# A minibinder for a Salmonella aminoglycoside-resistance protein

A phenylalanine sits on a loop of the target, the aminoglycoside-resistance protein of Salmonella enterica, beside helices bearing both hydrophobic and charged side chains. Every structure and binding outcome here comes from computation, not experiment.

Target: MNQRNRTGHCVTDNPNSGNQYTAKGERAERLFTPAPVAQLLKALRYPLDLWQSTADVQGDEYHIVLTLARIWYTLSTGRFTSKDAAADWLLPQLPEDYAATLRAAQREYLGLEQQDWHILLPAVVRFVDFAKAHIPTQFT

Starting binder, 83 residues: MSEAEERIREKYYRKFDALLGKAAREGMEVEEVLSILSEINAEMRRELMEKAGLSPEEAEEVTAEVAEGAIAYAFMFYDDDEQ

Backbone model:
């Protein structure tokens, strides 16, 4: 007669059996929207353990300083931002010696000035030590 | 790793880096990069269970470590201030 009788008839008496398996989009949205706070915290603090000595910093000075500002911003605010915006947020909160180092890194990153990082390296190491001591250990 | 394998690895490393640079120039913020990586990570987890036979717990453990690395990478290397 017609082929719709299998679909139009009461083919399932168990309306609940399908709900537990209709997780369309759950995989991506679940990982994205509820990214585990502990996993994010570990990822943000991991670079702090990479930069322990002058040798770890040398050659990547302004990159490291700006990454620290970005990490500091996110752990302090719970939000994400760019390296430049993170530097802008952090600059007014730093003692002047450390602010000078961050400003130098920001200006190099923006292409506004080339710095002599060999000369600035001791200041960068002090900035790294200061940041490691003051960056939150948890989200605030 | 052989010299041929290293050459292929370096080639595709440069391509991935260039793609992220392009995404930054097109205005993609780091949060969206992380969202895309999370989608890829979830697909990898499914493939590990379906094709490599890992349990859900084993697949989750492996892919959680990859996600941690991807987040750290983005904070160190994604320059969403590019023009």

All swaps are in the binder, and each variant is compared with the parent, the best design so far.

## The third helix, the tail and their neighbours

My guess is that Arg46Glu, Phe75His, Tyr78His and Asp80Gly together weaken binding greatly. The model cannot place this variant reliably. In the parent, third-helix Phe75 nestles among target Leu44, Arg70, Ile71, Thr74 and Phe80, while tail residue Asp80 pairs with target Arg70. Histidine is more polar than that pocket probably suits, and glycine cannot form a salt bridge.

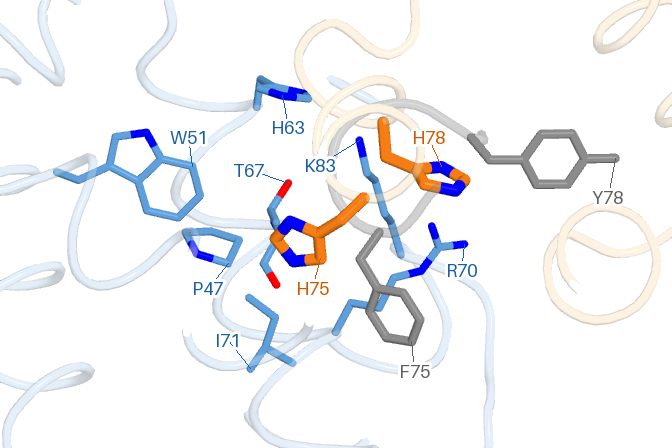
Phe75His and Tyr78His near target Trp51, Arg70 and Ile71, with old side chains gray, new ones orange and target residues blue. Throughout, dashed lines are the polar contacts of just the one model drawn; the discussion ignores those that don't recur across predictions.

If Glu31Met, Thr63Ala, Tyr78His and Asp79Asn are introduced, predicted binding falls sharply, again without a dependable pose. Second-helix Glu31 rests against target Phe80, and Asp79 pairs with target Lys83. Neutralizing that aspartate may contribute.

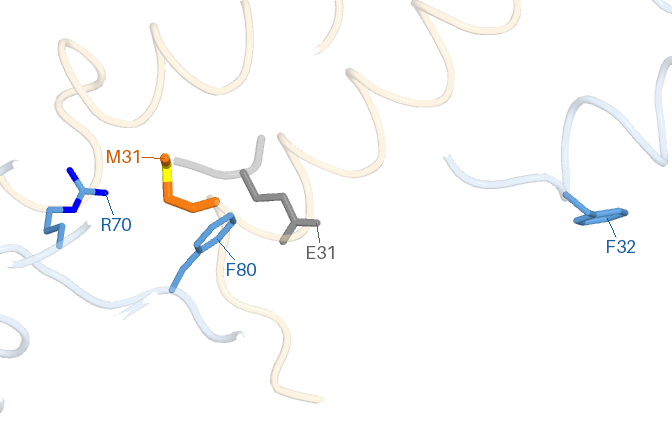
Glu31Met with target Phe32, Arg70 and Phe80.

Introducing Glu31Val, Glu68Asp, Phe75Thr and Asp81Val is expected to lower binding steeply, and placement is uncertain. Threonine offers far less hydrophobic surface than Phe75, and valine cannot reproduce the side-chain hydrogen bonds from Asp81 to target Ser82 and Tyr109.

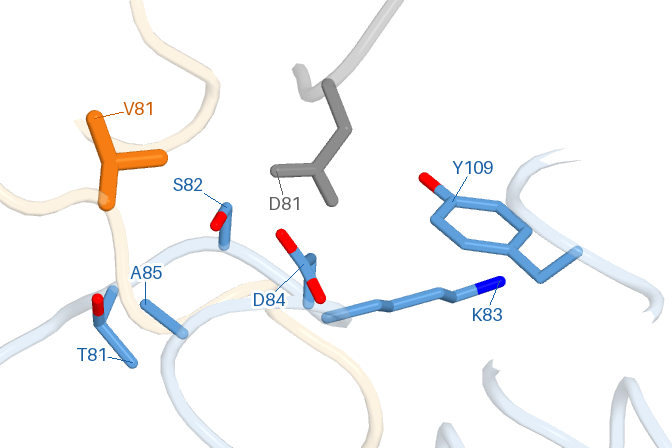
Asp81Val beside target Ser82, Lys83, Asp84 and Tyr109.

For the Glu31Asp, Ser35Gly, Arg45Leu and Glu68Gln variant, computed affinity declines heavily, with no trustworthy pose. Glutamine lacks the charge that pairs third-helix Glu68 with target Lys42, and glycine may loosen the second helix.

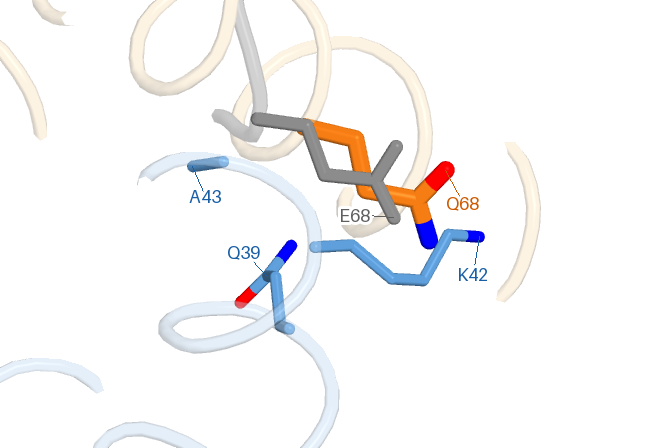
Glu68Gln near target Gln39, Lys42 and Ala43.

My guess is that Val30Trp, Ser38Tyr, Ala72Val and Phe75Ser weaken binding severely. No reliable complex emerges. Three marginal contacts gain bulk while the well-surrounded Phe75 shrinks to serine, so either crowding or an emptied pocket could be responsible.

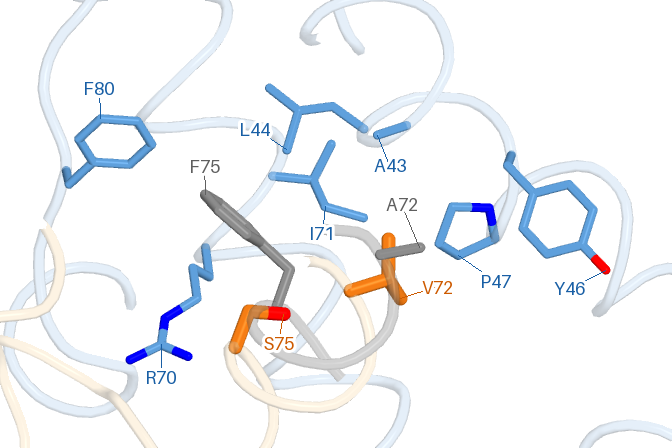
Phe75Ser and Ala72Val with target Leu44, Tyr46, Ile71 and Phe80.

If Glu39Asp, Arg45Ala, Arg46Phe and Phe75Trp go in, modelled binding is far weaker and the pose unresolved. Of the replaced residues, only Phe75 has substantial target contacts. Tryptophan may be too large there, though the three second-helix swaps could also disturb the fold.

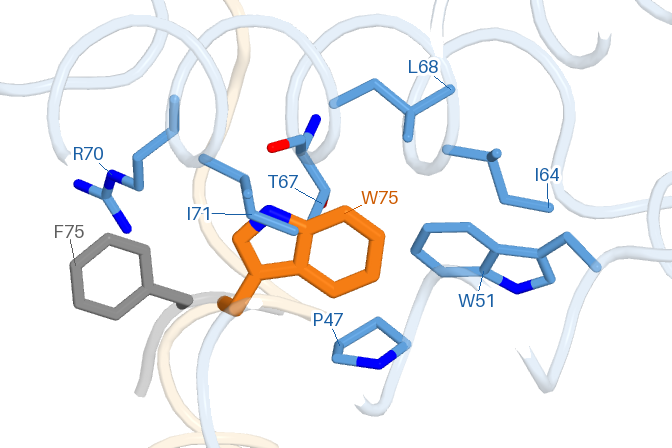
Phe75Trp with target Trp51, Thr67, Arg70 and Ile71.

Introducing Phe77Trp alone is predicted to raise binding greatly. At the end of the third helix, Phe77 only grazes target Lys83, whereas the broader indole lies against target Arg4 and His63. The binder also shifts: target Phe80 trades binder Glu31 and Leu34 for Leu20 and Ala23, and gains a backbone hydrogen bond with Met28. The benefit may owe as much to this reseating as to the ring's own contacts. This variant becomes the parent.

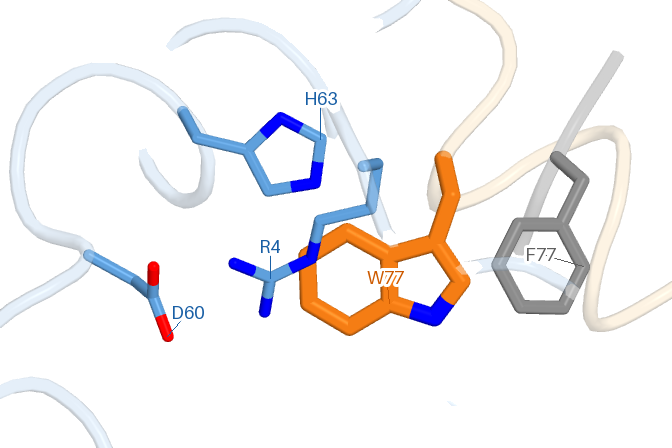
Phe77Trp with target Arg4, Asp60 and His63.

For the Glu61Asp, Glu68Lys, Phe75Trp and Glu82Ser variant, predicted affinity collapses, leaving no credible pose. Lysine replaces the acidic partner of target Lys42 with a like charge, and tryptophan again enlarges the ring at 75. Either could explain the loss.

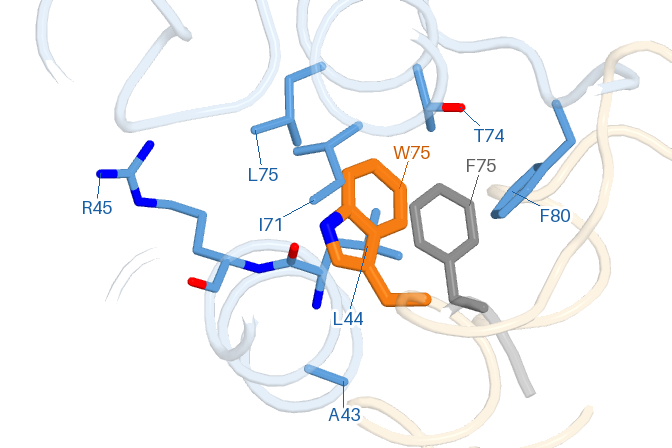
Phe75Trp among target Leu44, Ile71, Thr74 and Phe80.

## The second helix and flanking loops

My guess is that Glu29Leu, Leu37Pro, Glu60Lys and Asp79Tyr weaken binding drastically. The pose is undetermined. Leucine cannot keep the salt bridge from loop residue Glu29 to target Arg79, and proline probably distorts the second helix where it approaches target Pro36 and Gln39.

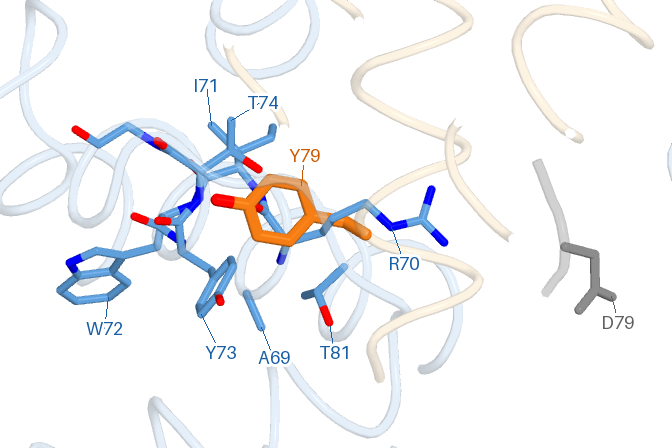
Asp79Tyr with target Arg70, Thr74 and Thr81.

If Ala23His, Ala24Asn, Leu34Gln and Gln83Met are introduced, binding is expected to weaken. The pose shifts, and first-helix position 23 loses target Phe80. Gln34 keeps target Pro36 and Val37 but loses Leu40. Polar side chains seem poorly matched to these hydrophobic surfaces.

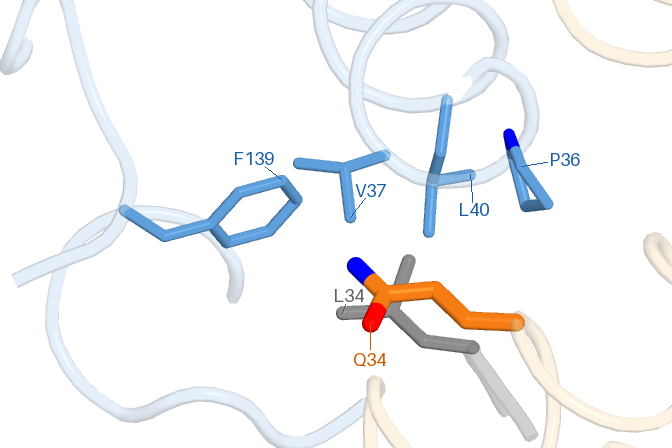
Leu34Gln facing target Pro36, Val37, Leu40 and Phe139.

Introducing Glu29Met, Val30Ile, Glu61Lys and Ala67Phe lowers predicted binding. The binder docks differently, with Met29 near target Arg4 and Arg6 instead of Arg79. Ile30 retains target Phe80 but loses Phe139 and the backbone hydrogen bond to Gly78, while Phe67 only skims target Gln39. Added bulk may prevent the earlier close fit.

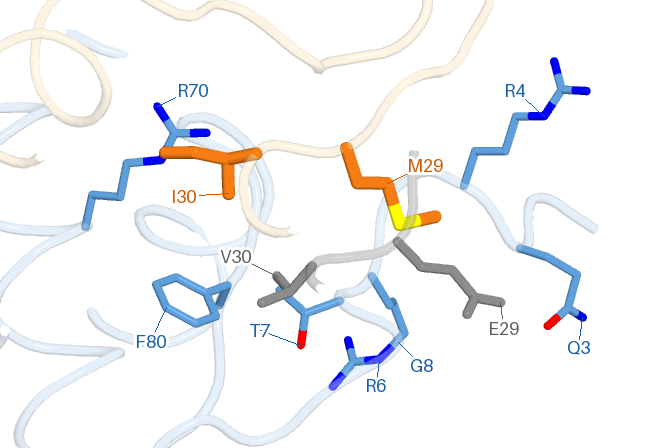
Val30Ile and Glu29Met with target Arg4, Arg6 and Phe80.

For the Ala24Leu, Glu57Gly, Met76Trp and Asp80Gly variant, modelled affinity plunges and docking is unreliable. Met76 lies along target Pro47, Leu50 and Trp51, where tryptophan may not fit. Glycine also removes the side chain with which Asp80 hydrogen-bonds to target Tyr109.

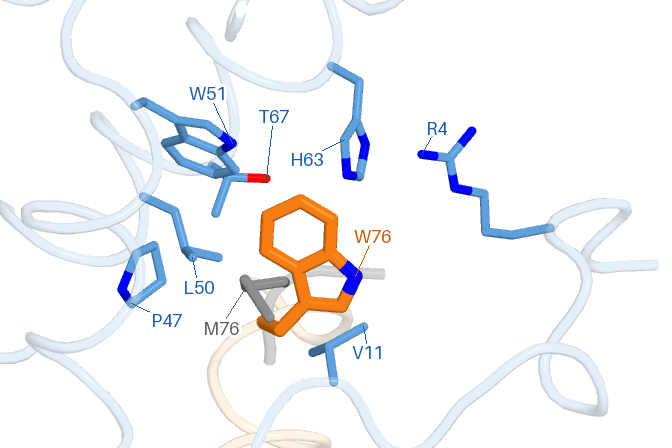
Met76Trp near target Pro47, Leu50 and Trp51.

My guess is that Glu29Ser, Leu37Met, Ala64Asp and Met76Phe strengthen binding. Phe76 leaves target Pro47 and Leu50 and settles among Trp51, Asp60, His63, Ile64 and Thr67. Met37 now rests on target Pro36 and Gln39, and Asp64 hydrogen-bonds to that glutamine. These gains appear to outweigh losing the Glu29 salt bridge, though no single swap can take the credit. All four pass into the new parent.

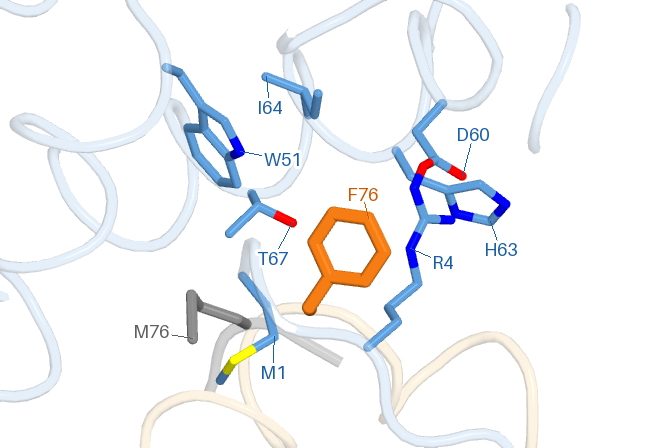
Met76Phe with target Trp51, Asp60, His63, Ile64 and Thr67.

## Along the third helix

If Glu68Asp, Ile71Arg, Trp77Phe and Asp79Asn are introduced, predicted binding weakens greatly. In a shifted pose, the shorter Asp68 misses target Lys42, and charged Arg71 only brushes the Leu40 and Ala43 patch that isoleucine covers. Phe77 meets target Trp51 instead of Arg4 and His63, while Asn79 loses its hold on target Ser82, Lys83 and Tyr109.

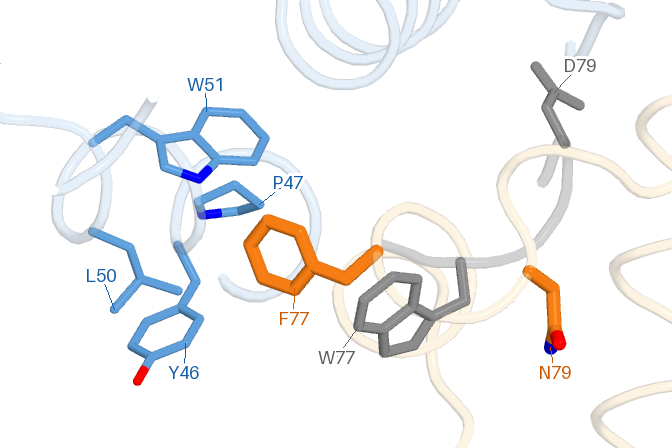
Trp77Phe and Asp79Asn with target Tyr46, Pro47, Leu50 and Trp51.

Introducing Glu65Arg should leave computed binding about intact. Glu65 only grazes target Thr12, and arginine finds no lasting partner, so charge seems unimportant here. A few contacts elsewhere lapse, including Trp77 with target Arg4. The parent stays.

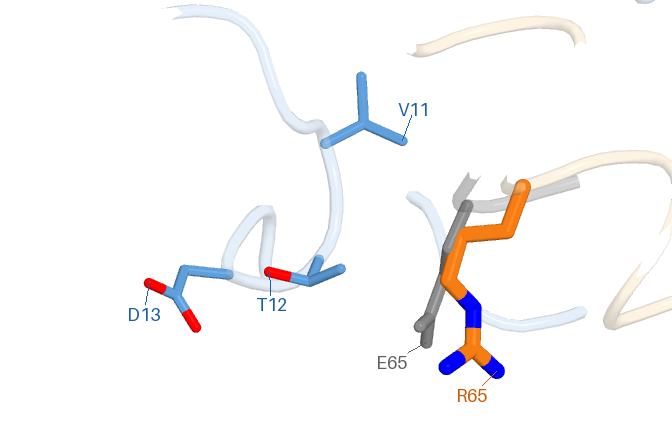
Glu65Arg near target Val11, Thr12 and Asp13.

For the Tyr73Trp variant, predicted affinity holds steady. Tryptophan reaches target Val11 where tyrosine has no stable contact, but Trp77 again loses target Arg4. The extra contact brings no clear net gain, and the swap is dropped.

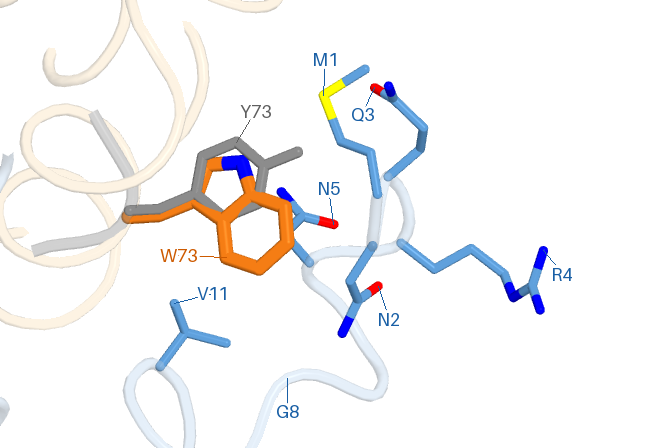
Tyr73Trp with target Arg4, Gly8 and Val11.

My guess is that Glu6Arg, Asp17Leu, Ala24Phe and Ala72Tyr strengthen binding. First-helix Phe24 covers target Arg70, Phe80 and Thr81, and Tyr72 lies against target Tyr46 and Pro47. The alanines scarcely reach the target, so the rings plausibly fill unused space. Arg6 and Leu17 make no steady contact, though indirect effects remain possible. This variant becomes the parent.

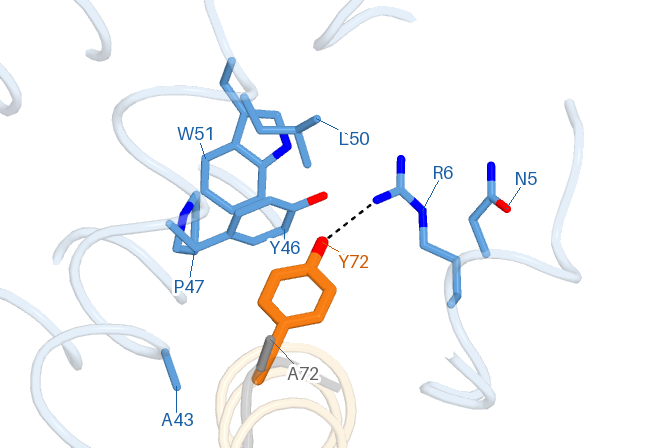
Ala72Tyr with target Ala43, Tyr46 and Pro47.

If Glu10Arg, Tyr73His, Phe76Met and Trp77His are introduced, modelled binding stays about the same. His73 loses target Thr7, His77 loses target His63, and Met76 keeps target Trp51, Thr67 and Lys83 but sheds Asp60, His63 and Ile64. The contacts do not explain this tolerance, which suggests that neither Phe76 nor Trp77 is indispensable by now. The parent stays.

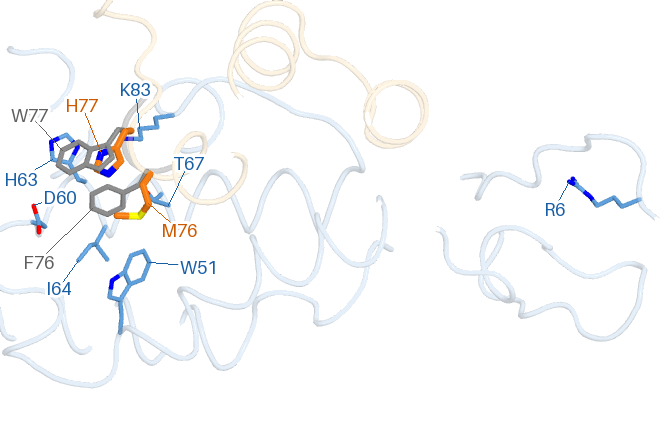
Phe76Met and Trp77His with target Trp51, His63, Thr67 and Lys83.

## The whole interface

The best design carries Glu6Arg, Asp17Leu, Ala24Phe, Glu29Ser, Leu37Met, Ala64Asp, Ala72Tyr, Met76Phe and Phe77Trp. It is predicted to bind far better than the start, with a confidently modelled interface.

Final binder: MSEAERRIREKYYRKFLALLGKAFREGMSVEEVLSIMSEINAEMRRELMEKAGLSPEEAEEVTDEVAEGAIYYAFFWYDDDEQ

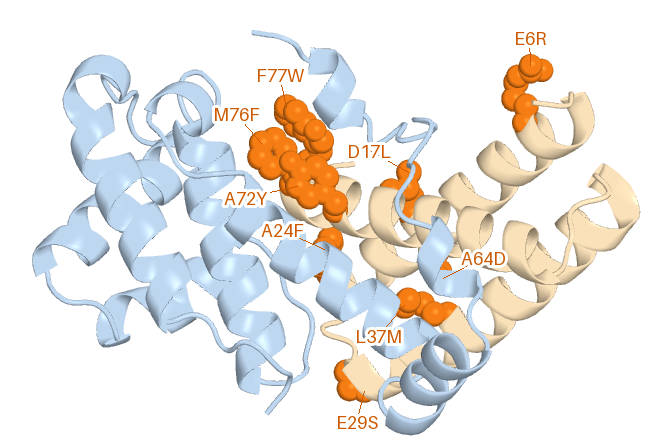
The final complex, with the target pale blue, the binder pale orange and side chains that differ from the start as orange spheres.

The predictions favor surrounding target Phe80 with hydrophobic binder residues: Leu20, Ala23, Phe24, Val30, Val33 and Phe75. Binder Leu34, Met37 and Ile71 extend this cover across the helix bearing target Pro36 and Leu40. An aromatic at binder 72 suits target Tyr46 and Pro47. Rings at 76 and 77 suit the area around target Trp51 and His63, although methionine and histidine are tolerated there in the mature interface.

Among polar contacts, the models favor keeping binder Glu68 opposite target Lys42, Asp64 beside target Gln39, and Asp79 and Asp80 near target Ser82, Lys83 and Tyr109.

They argue against replacing binder Phe75 or Glu68, putting polar side chains at 23, 34 or 71, enlarging Val30, removing the tail's acids, or placing proline in the second helix. These cautions come from combined swaps, so each position's individual share remains uncertain.